# An antibody Fv against a fungal DRBM domain-containing protein

The binder covers a stretch of strands and loops, edged by helices, on a DRBM domain-containing protein from Thanatephorus cucumeris. Hydrophobic and charged side chains share this surface.

Target sequence: MVYKTTPGVRRKLHNRYLFHSIELTHPLAQFLSSPSMPSPYKFEDPSDKSYSAQLQECSERHKFVLEQRLITRPENGRDVHKFYFIIDGIPYTQHTATSTSTVKEAKNEAAGFIINSGILKKFTG

Starting heavy and light chains: VH: EVQLVESGGGLVQPGRSLRLSCTTSGFTFSNSAMSWFRQAPGKGLEWVGFIRINTRNGTAEYAAFVKGRFTISRDDSRSIAYLQMTSLKPEDTAVYYCSRLSSPIGAYDYWGQGTLVTVSS VL: DILMTQTPLSLSVTPGQPASISCKSSQSSLSGNVERLIYWYLQKPGQSPQLLIYENSNRFSGVPERFSGSGSGTDFTLKIRRVEAEDVGVYYCMQIFQPPYTFGQGTKVEIK

Structure prediction before any mutation:
Amino acid sequence: MVYKTTPGVRRKLHNRYLFHSIELTHPLAQFLSSPSMPSPYKFEDPSDKSYSAQLQECSERHKFVLEQRLITRPENGRDVHKFYFIIDGIPYTQHTATSTSTVKEAKNEAAGFIINSGILKKFTG
Amino acid sequence: EVQLVESGGGLVQPGRSLRLSCTTSGFTFSNSAMSWFRQAPGKGLEWVGFIRINTRNGTAEYAAFVKGRFTISRDDSRSIAYLQMTSLKPEDTAVYYCSRLSSPIGAYDYWGQGTLVTVSS
Amino acid sequence: DILMTQTPLSLSVTPGQPASISCKSSQSSLSGNVERLIYWYLQKPGQSPQLLIYENSNRFSGVPERFSGSGSGTDFTLKIRRVEAEDVGVYYCMQIFQPPYTFGQGTKVEIK
């Protein structure tokens, strides 16, 4: 089973860029109103907002493509879920989460590994 | 069908430059990171580097032996990846392959047939 | 760098007999619950590499069922239940755990 970026996320980002239209009025106004690089996303305590929600918001703010890969196998009569993210087409399998409970828990753990690893600095700065 | 075709290899003298092309079809090139690999005659496979998708300047990373001599780039409008090689050395003699990283399976699933680069005086 | 060590480096197999290839990834300074996922390729004589197994145990599309992958942690195995003449070539394990991406040295499989 394979997931790409959430289709809605991509279309939202595309639409935002279209609505960030630089066809507003004047070339100098365009330069003055052009968005600079957004400020780095500020990560919060996961008890306030889940790691997976924060990672998704980070990808929307900083315009990197976030995809996911889920591997589910039966082991000893239980489904074992392995989950990792793919960022701008590169898999981060060193940050694979393994869970015997739910896919949602595996996804949230993998997001936490990504956030806490510091790799997002190259995408947010 | 997914196809990758490497081209641009040949015989060159040490210190010279060469640009390899990876022409692709049968998939959405702009959604895939791309890698270059090489294989010296009679030797094993070696990763050269990859280039990310172009959402943020299409950044590339390289194996240590490259030492700034090679540059990977991509042209999404033509579905072509490039390997620009400069300051070529005899130890760069190899068959060069390109491959895409398939997001659905997280693997380099399809490879081109390769193009031979021979660096010799 | 992650070293991938294959054993044996060469196999000579009677058709219809099993073959088994080991791949061990080096221990890094990484700790915790890091899962290593590895990939197996076959390079037939005069051909480019072709994917056989991805993520330790998944057969790629069109790969015969006689091929199976297993293992976890740092120890991985490719098995061919009954070797056929078309299976000759060099088998490589590969890691995409962290750059630089690395391959094992290769295992040459021949029919005797």

Numbering is sequential along each chain. All structures and binding outcomes here come from a model, not from measurement. Each candidate is built on, and compared with, the best design so far.

## CDR-H3, CDR-H2 and CDR-L2

What does heavy I105V do? The swap is predicted to be tolerated, and the starting design stays. Heavy Ile105 only grazes target Arg69 and Tyr84, and valine still brushes Arg69, so the missing carbon probably contributes little.

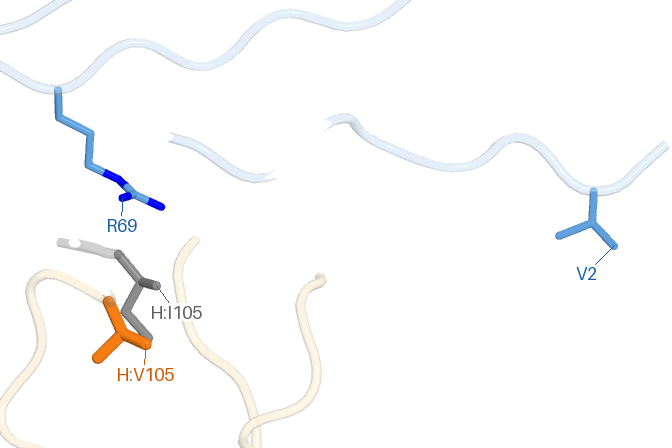
Heavy I105V near target Val2 and Arg69, with the old side chain gray, the new one orange and target residues blue. These views use one predicted model apiece and draw its polar contacts as dashes; the text counts only contacts that most of the models share.

How do heavy T55V, heavy R56K and light S57W fare together? They are predicted to be advantageous and are carried forward. Light Trp57 replaces a hydrogen bond to target Arg73 with packing against Ile71, Arg73 and Lys82, whose aliphatic portions suit a broad ring.

Heavy Val55 gives up threonine's contacts with target Val65 and Asp88. Heavy Lys56 keeps a hydrogen bond to the target's His62 backbone but loses Phe64 and Phe123. The tryptophan is a plausible source of the gain, though the pose shifts and no swap is isolated.

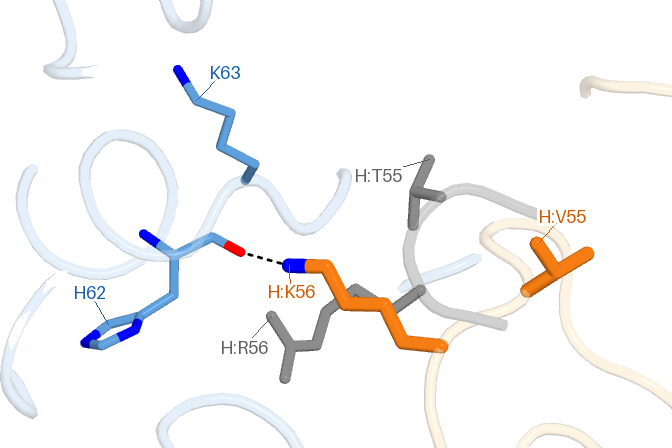
Heavy R56K and T55V near target His62 and Lys63, with the old binder laid onto the new pose.

What about light N56T? This swap is predicted to be advantageous and joins the best design so far. Neither asparagine nor threonine touches the target steadily, so the contacts leave the gain unexplained.

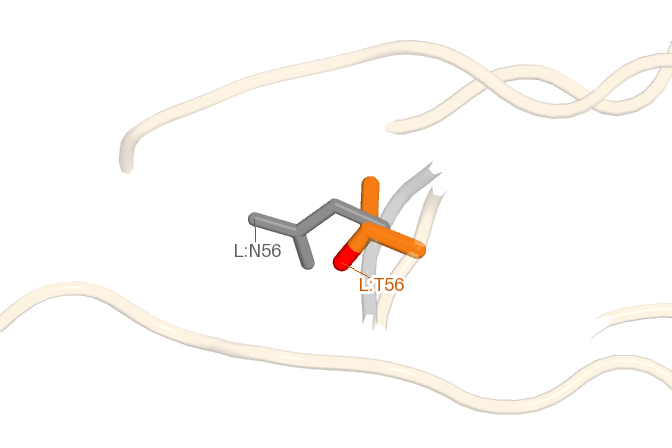
Light N56T, with no target residue close enough to draw.

## The light-chain loops and the patch around target Ile90

What follows from heavy F50Y, light E55F and light F97M? The trio is predicted to be severely damaging, yields no reliable pose, and is dropped. Beforehand, heavy Phe50 rests on target Ile90 and light Phe97 on Gln94, while light Glu55 forms a salt bridge with Arg69 and a hydrogen bond with Tyr84. Phenylalanine can make neither polar interaction, a likely cost, although the other swaps may contribute.

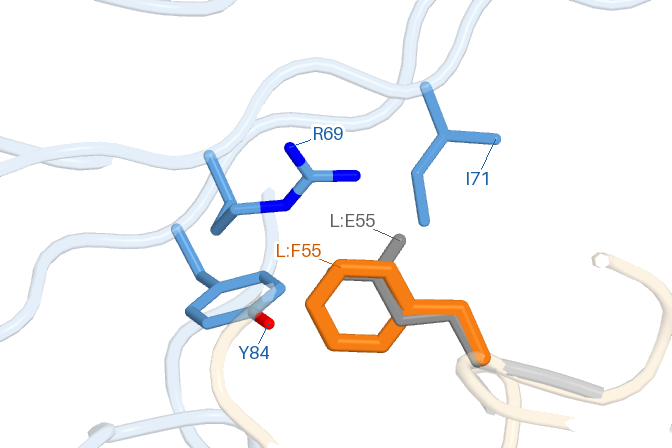
Light E55F near target Arg69, Ile71 and Tyr84, with the variant laid onto the earlier pose.

Does light S31R change anything? It is predicted to be tolerated, with no advantage, and is not kept. Like serine, the arginine finds no steady partner on the target.

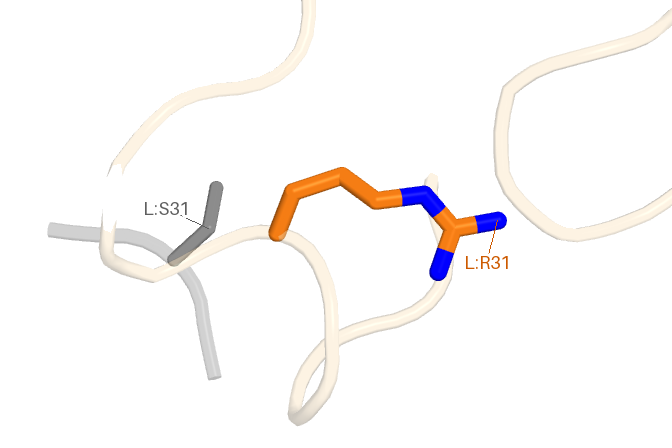
Light S31R, with the old binder laid onto the new pose and no target residue close enough to draw.

How about heavy A33T, F50L and P104R? The combination is predicted to be damaging and is set aside. Heavy Thr33 gains a hydrogen bond to the target's Gly89 backbone but loses alanine's contact with Ile90, which heavy Leu50 still touches. Heavy Arg104 keeps the backbone bond to target Arg69 and reaches Pro7 and Gly8.

Meanwhile, heavy Arg52 loses target Asp88 and Tyr92, and heavy Ile53 loses its backbone pairing with Asp88. The new contacts apparently fail to make up for this loosening of CDR-H2.

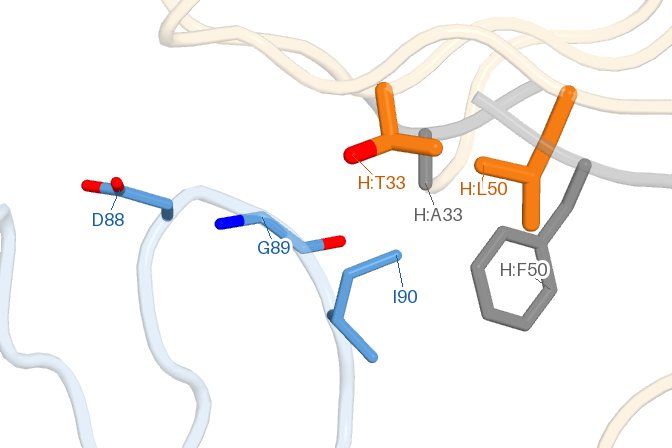
Heavy A33T and F50L near target Asp88, Gly89 and Ile90.

What comes of light L37N with light Y101F? The pair is predicted to be highly damaging and is discarded, with no dependable pose. Light Leu37 normally nestles against target Ile71, Tyr84 and Thr93, whereas light Tyr101 only skims Ile90 and Pro91. Putting a polar amide on that largely hydrophobic patch is the likelier problem, but neither swap is tested alone.

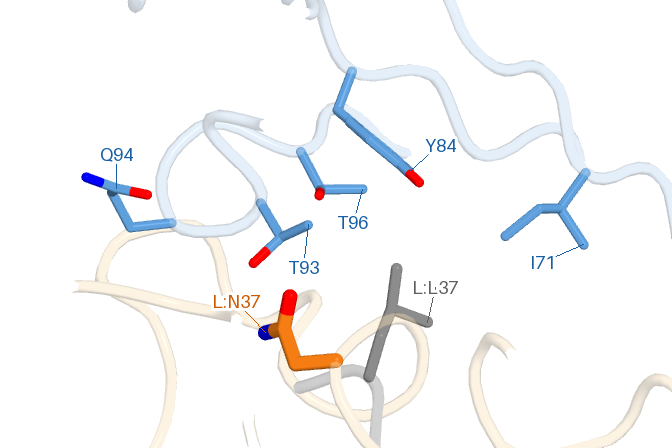
Light L37N near target Ile71, Tyr84, Thr93, Gln94 and Thr96, with the variant laid onto the earlier pose.

## Around target Pro91, Asp88 and Thr96

Where do heavy L101F and light V34S lead? Together they are predicted to be advantageous, and both are kept. Heavy Phe101 retains leucine's contact with target Pro91 and extends to Ile86, consistent with a larger side chain covering more hydrophobic surface. Light Ser34 trades valine's faint contact with target Gln94 for a hydrogen bond to the Thr96 backbone. Heavy Ile105 also gains a backbone bond to target Arg69. Either swap could account for the gain.

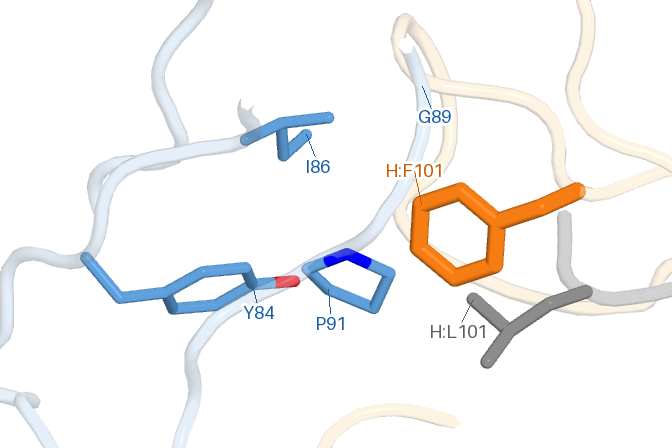
Heavy L101F near target Tyr84, Ile86, Gly89 and Pro91.

What happens with heavy R52K, light E55W and light W57R? This candidate is predicted to be severely damaging and is dropped, as the model cannot place it with confidence. It alters three well-connected positions. Heavy Arg52 lies against target Asp88, Ile90 and Phe123 and hydrogen-bonds to Tyr92, light Glu55 pairs with Arg69, and light Trp57 covers Ile71, Arg73 and Lys82. Removing an acid and adding a base beside those positive target residues is plausibly unfavorable.

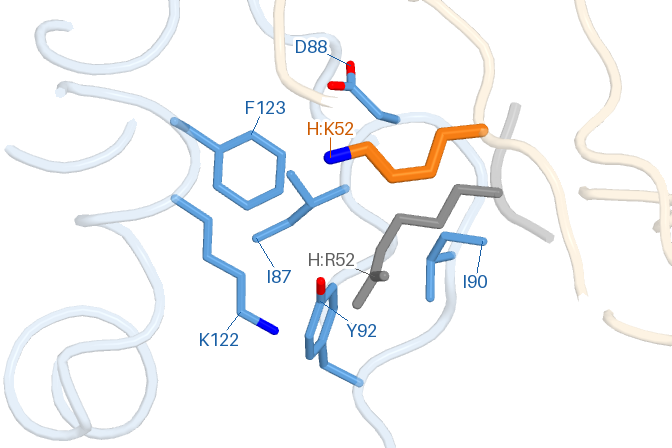
Heavy R52K near target Ile87, Asp88, Ile90, Tyr92, Lys122 and Phe123.

And heavy R52Y with heavy N54R? These swaps are predicted to be tolerated, leaving the best design so far unchanged. Heavy Tyr52 preserves arginine's packing and its bond to target Tyr92, and replaces a close like-charge encounter with Lys122 by a hydrogen bond. Heavy Arg54 turns asparagine's hydrogen bond with target Asp88 into a salt bridge. The contacts look attractive yet bring no net gain.

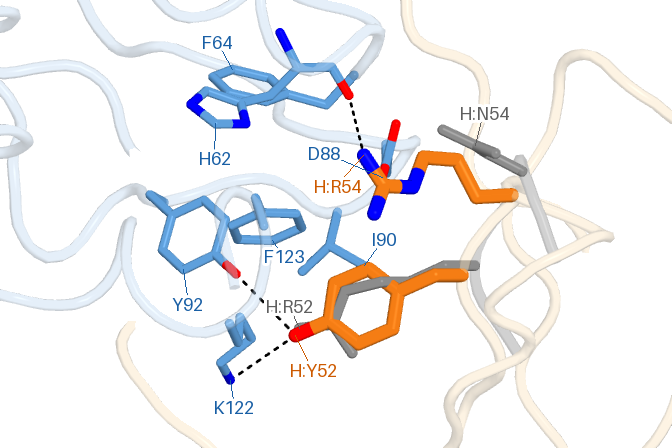
Heavy R52Y and N54R near target His62, Phe64, Asp88, Ile90, Tyr92, Lys122 and Phe123.

What is the effect of light N33F? The swap is predicted to be tolerated but is not adopted. Asparagine's hydrogen bond to the target's Thr96 backbone disappears, and phenylalanine makes no lasting contact. That bond seems dispensable, perhaps because light Ser34 also reaches Thr96.

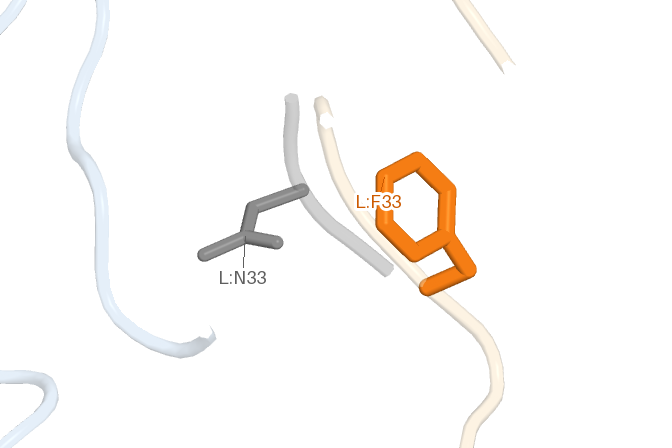
Light N33F, with the old binder laid onto the new pose and no target residue close enough to draw.

How does heavy F101Y compare? It is predicted to be tolerated, and phenylalanine stays. Both rings sit against target Ile86 and Pro91. Tyrosine adds a hydrogen bond to target Tyr84, which may only repay the cost of taking its hydroxyl out of water.

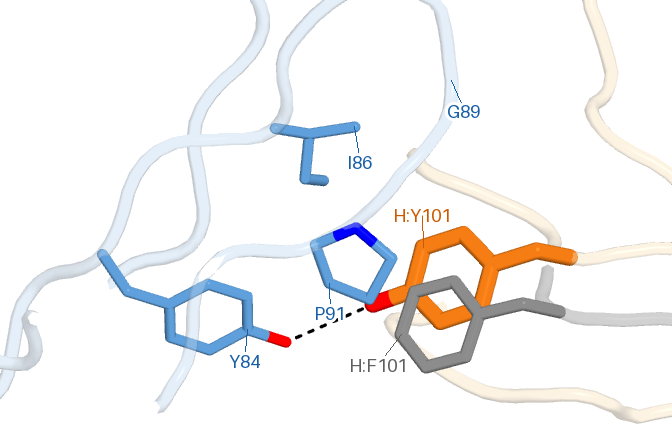
Heavy F101Y near target Tyr84, Ile86, Gly89 and Pro91.

## CDR-H2 and the surrounding loops

What do heavy R52H, heavy N54Q and light F97Y bring? All together they are predicted to be tolerated, and none is retained. Heavy His52 keeps target Asp88 and Ile90 but loses Tyr92 and Phe123, and sheds the charge clash with Lys122. Heavy Gln54 lets go of target Asp88. Light Tyr97 stays against target Gln94 and adds backbone hydrogen bonds to it and Thr93. Gains and losses may cancel.

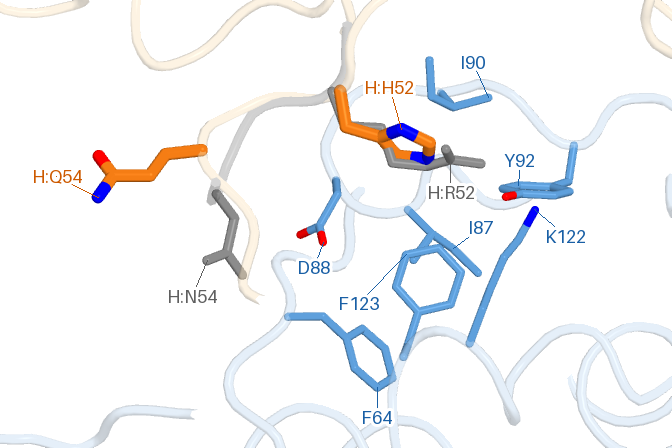
Heavy R52H and N54Q near target Phe64, Ile87, Asp88, Ile90, Tyr92, Lys122 and Phe123.

What results from heavy R52F, heavy G106H and light Y54W? The set is predicted to be very damaging and is left behind, with no trustworthy pose. Heavy Phe52 cannot hydrogen-bond to target Tyr92, but the candidate with histidine loses that bond without penalty. Heavy Gly106 and light Tyr54 both lie just within reach of target Arg69, so enlarging them might cause crowding. The cause remains uncertain.

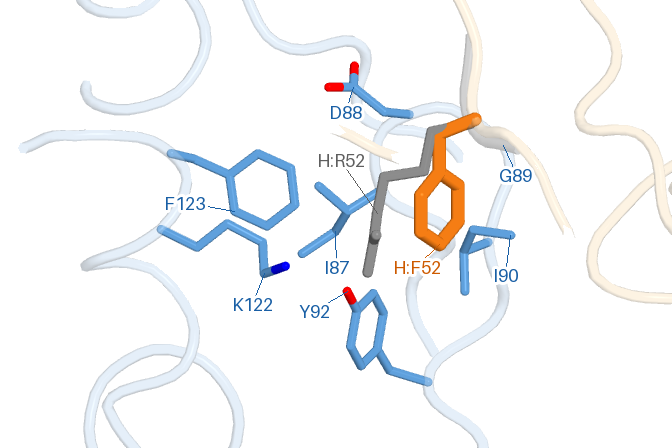
Heavy R52F near target Ile87, Asp88, Gly89, Ile90, Tyr92, Lys122 and Phe123, with the variant laid onto the earlier pose.

How do heavy S30E, heavy A33Y and light W57E turn out? They are predicted to be strongly damaging and are not kept. Heavy position 30 has no steady contact before or after. Heavy Tyr33 touches target Asp88 and Gly89 instead of Gly89 and Ile90, and light Glu57 exchanges tryptophan's broad packing for a salt bridge with Arg73. The pose shifts, and heavy Arg52 loses target Asp88, Ile90 and Tyr92. Bulk at heavy 33 may displace CDR-H2, and the lost tryptophan may add to the cost.

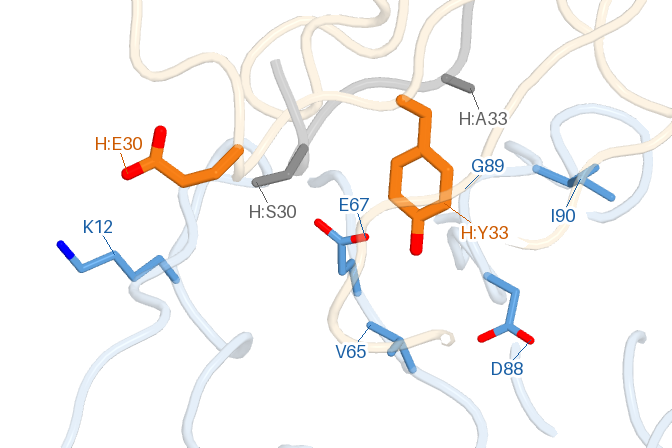
Heavy A33Y and S30E near target Lys12, Val65, Glu67, Asp88, Gly89 and Ile90.

## The whole interface

The best design overall carries heavy T55V, R56K and L101F with light V34S, N56T and S57W. It is predicted to bind far better than the start, with a confidently modelled interface.

Final heavy and light chains: VH: EVQLVESGGGLVQPGRSLRLSCTTSGFTFSNSAMSWFRQAPGKGLEWVGFIRINVKNGTAEYAAFVKGRFTISRDDSRSIAYLQMTSLKPEDTAVYYCSRFSSPIGAYDYWGQGTLVTVSS VL: DILMTQTPLSLSVTPGQPASISCKSSQSSLSGNSERLIYWYLQKPGQSPQLLIYETWNRFSGVPERFSGSGSGTDFTLKIRRVEAEDVGVYYCMQIFQPPYTFGQGTKVEIK

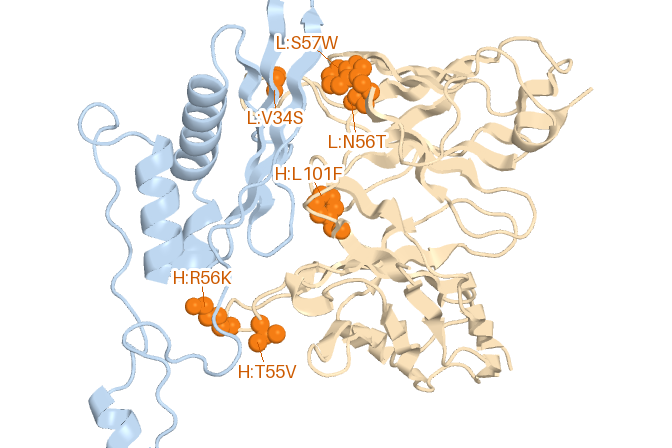
The final complex, with the target pale blue, the binder pale orange and side chains that differ from the start as orange spheres.

The predictions favor hydrophobic cover of the target's strands and adjoining loop: phenylalanine or tyrosine at heavy 101 over Ile86 and Pro91, leucine at light 37 against Ile71 and Tyr84, and tryptophan at light 57 across Ile71, Arg73 and Lys82. They also favor glutamate at light 55 facing target Arg69, serine at light 34 by Thr96, and threonine at light 56, the last for unclear reasons.

Around target Asp88 to Ile90, the favored designs keep a small alanine at heavy 33, phenylalanine at heavy 50 and the backbone pairing of heavy Ile53. Heavy 52 accepts arginine, tyrosine or histidine in the combinations tried.

The predictions argue against bulk at heavy 33, aromatics at light 55, charge at light 57 and a polar side chain at light 37, although each warning rests on grouped swaps. An added hydrogen bond or salt bridge does not by itself ensure better predicted binding.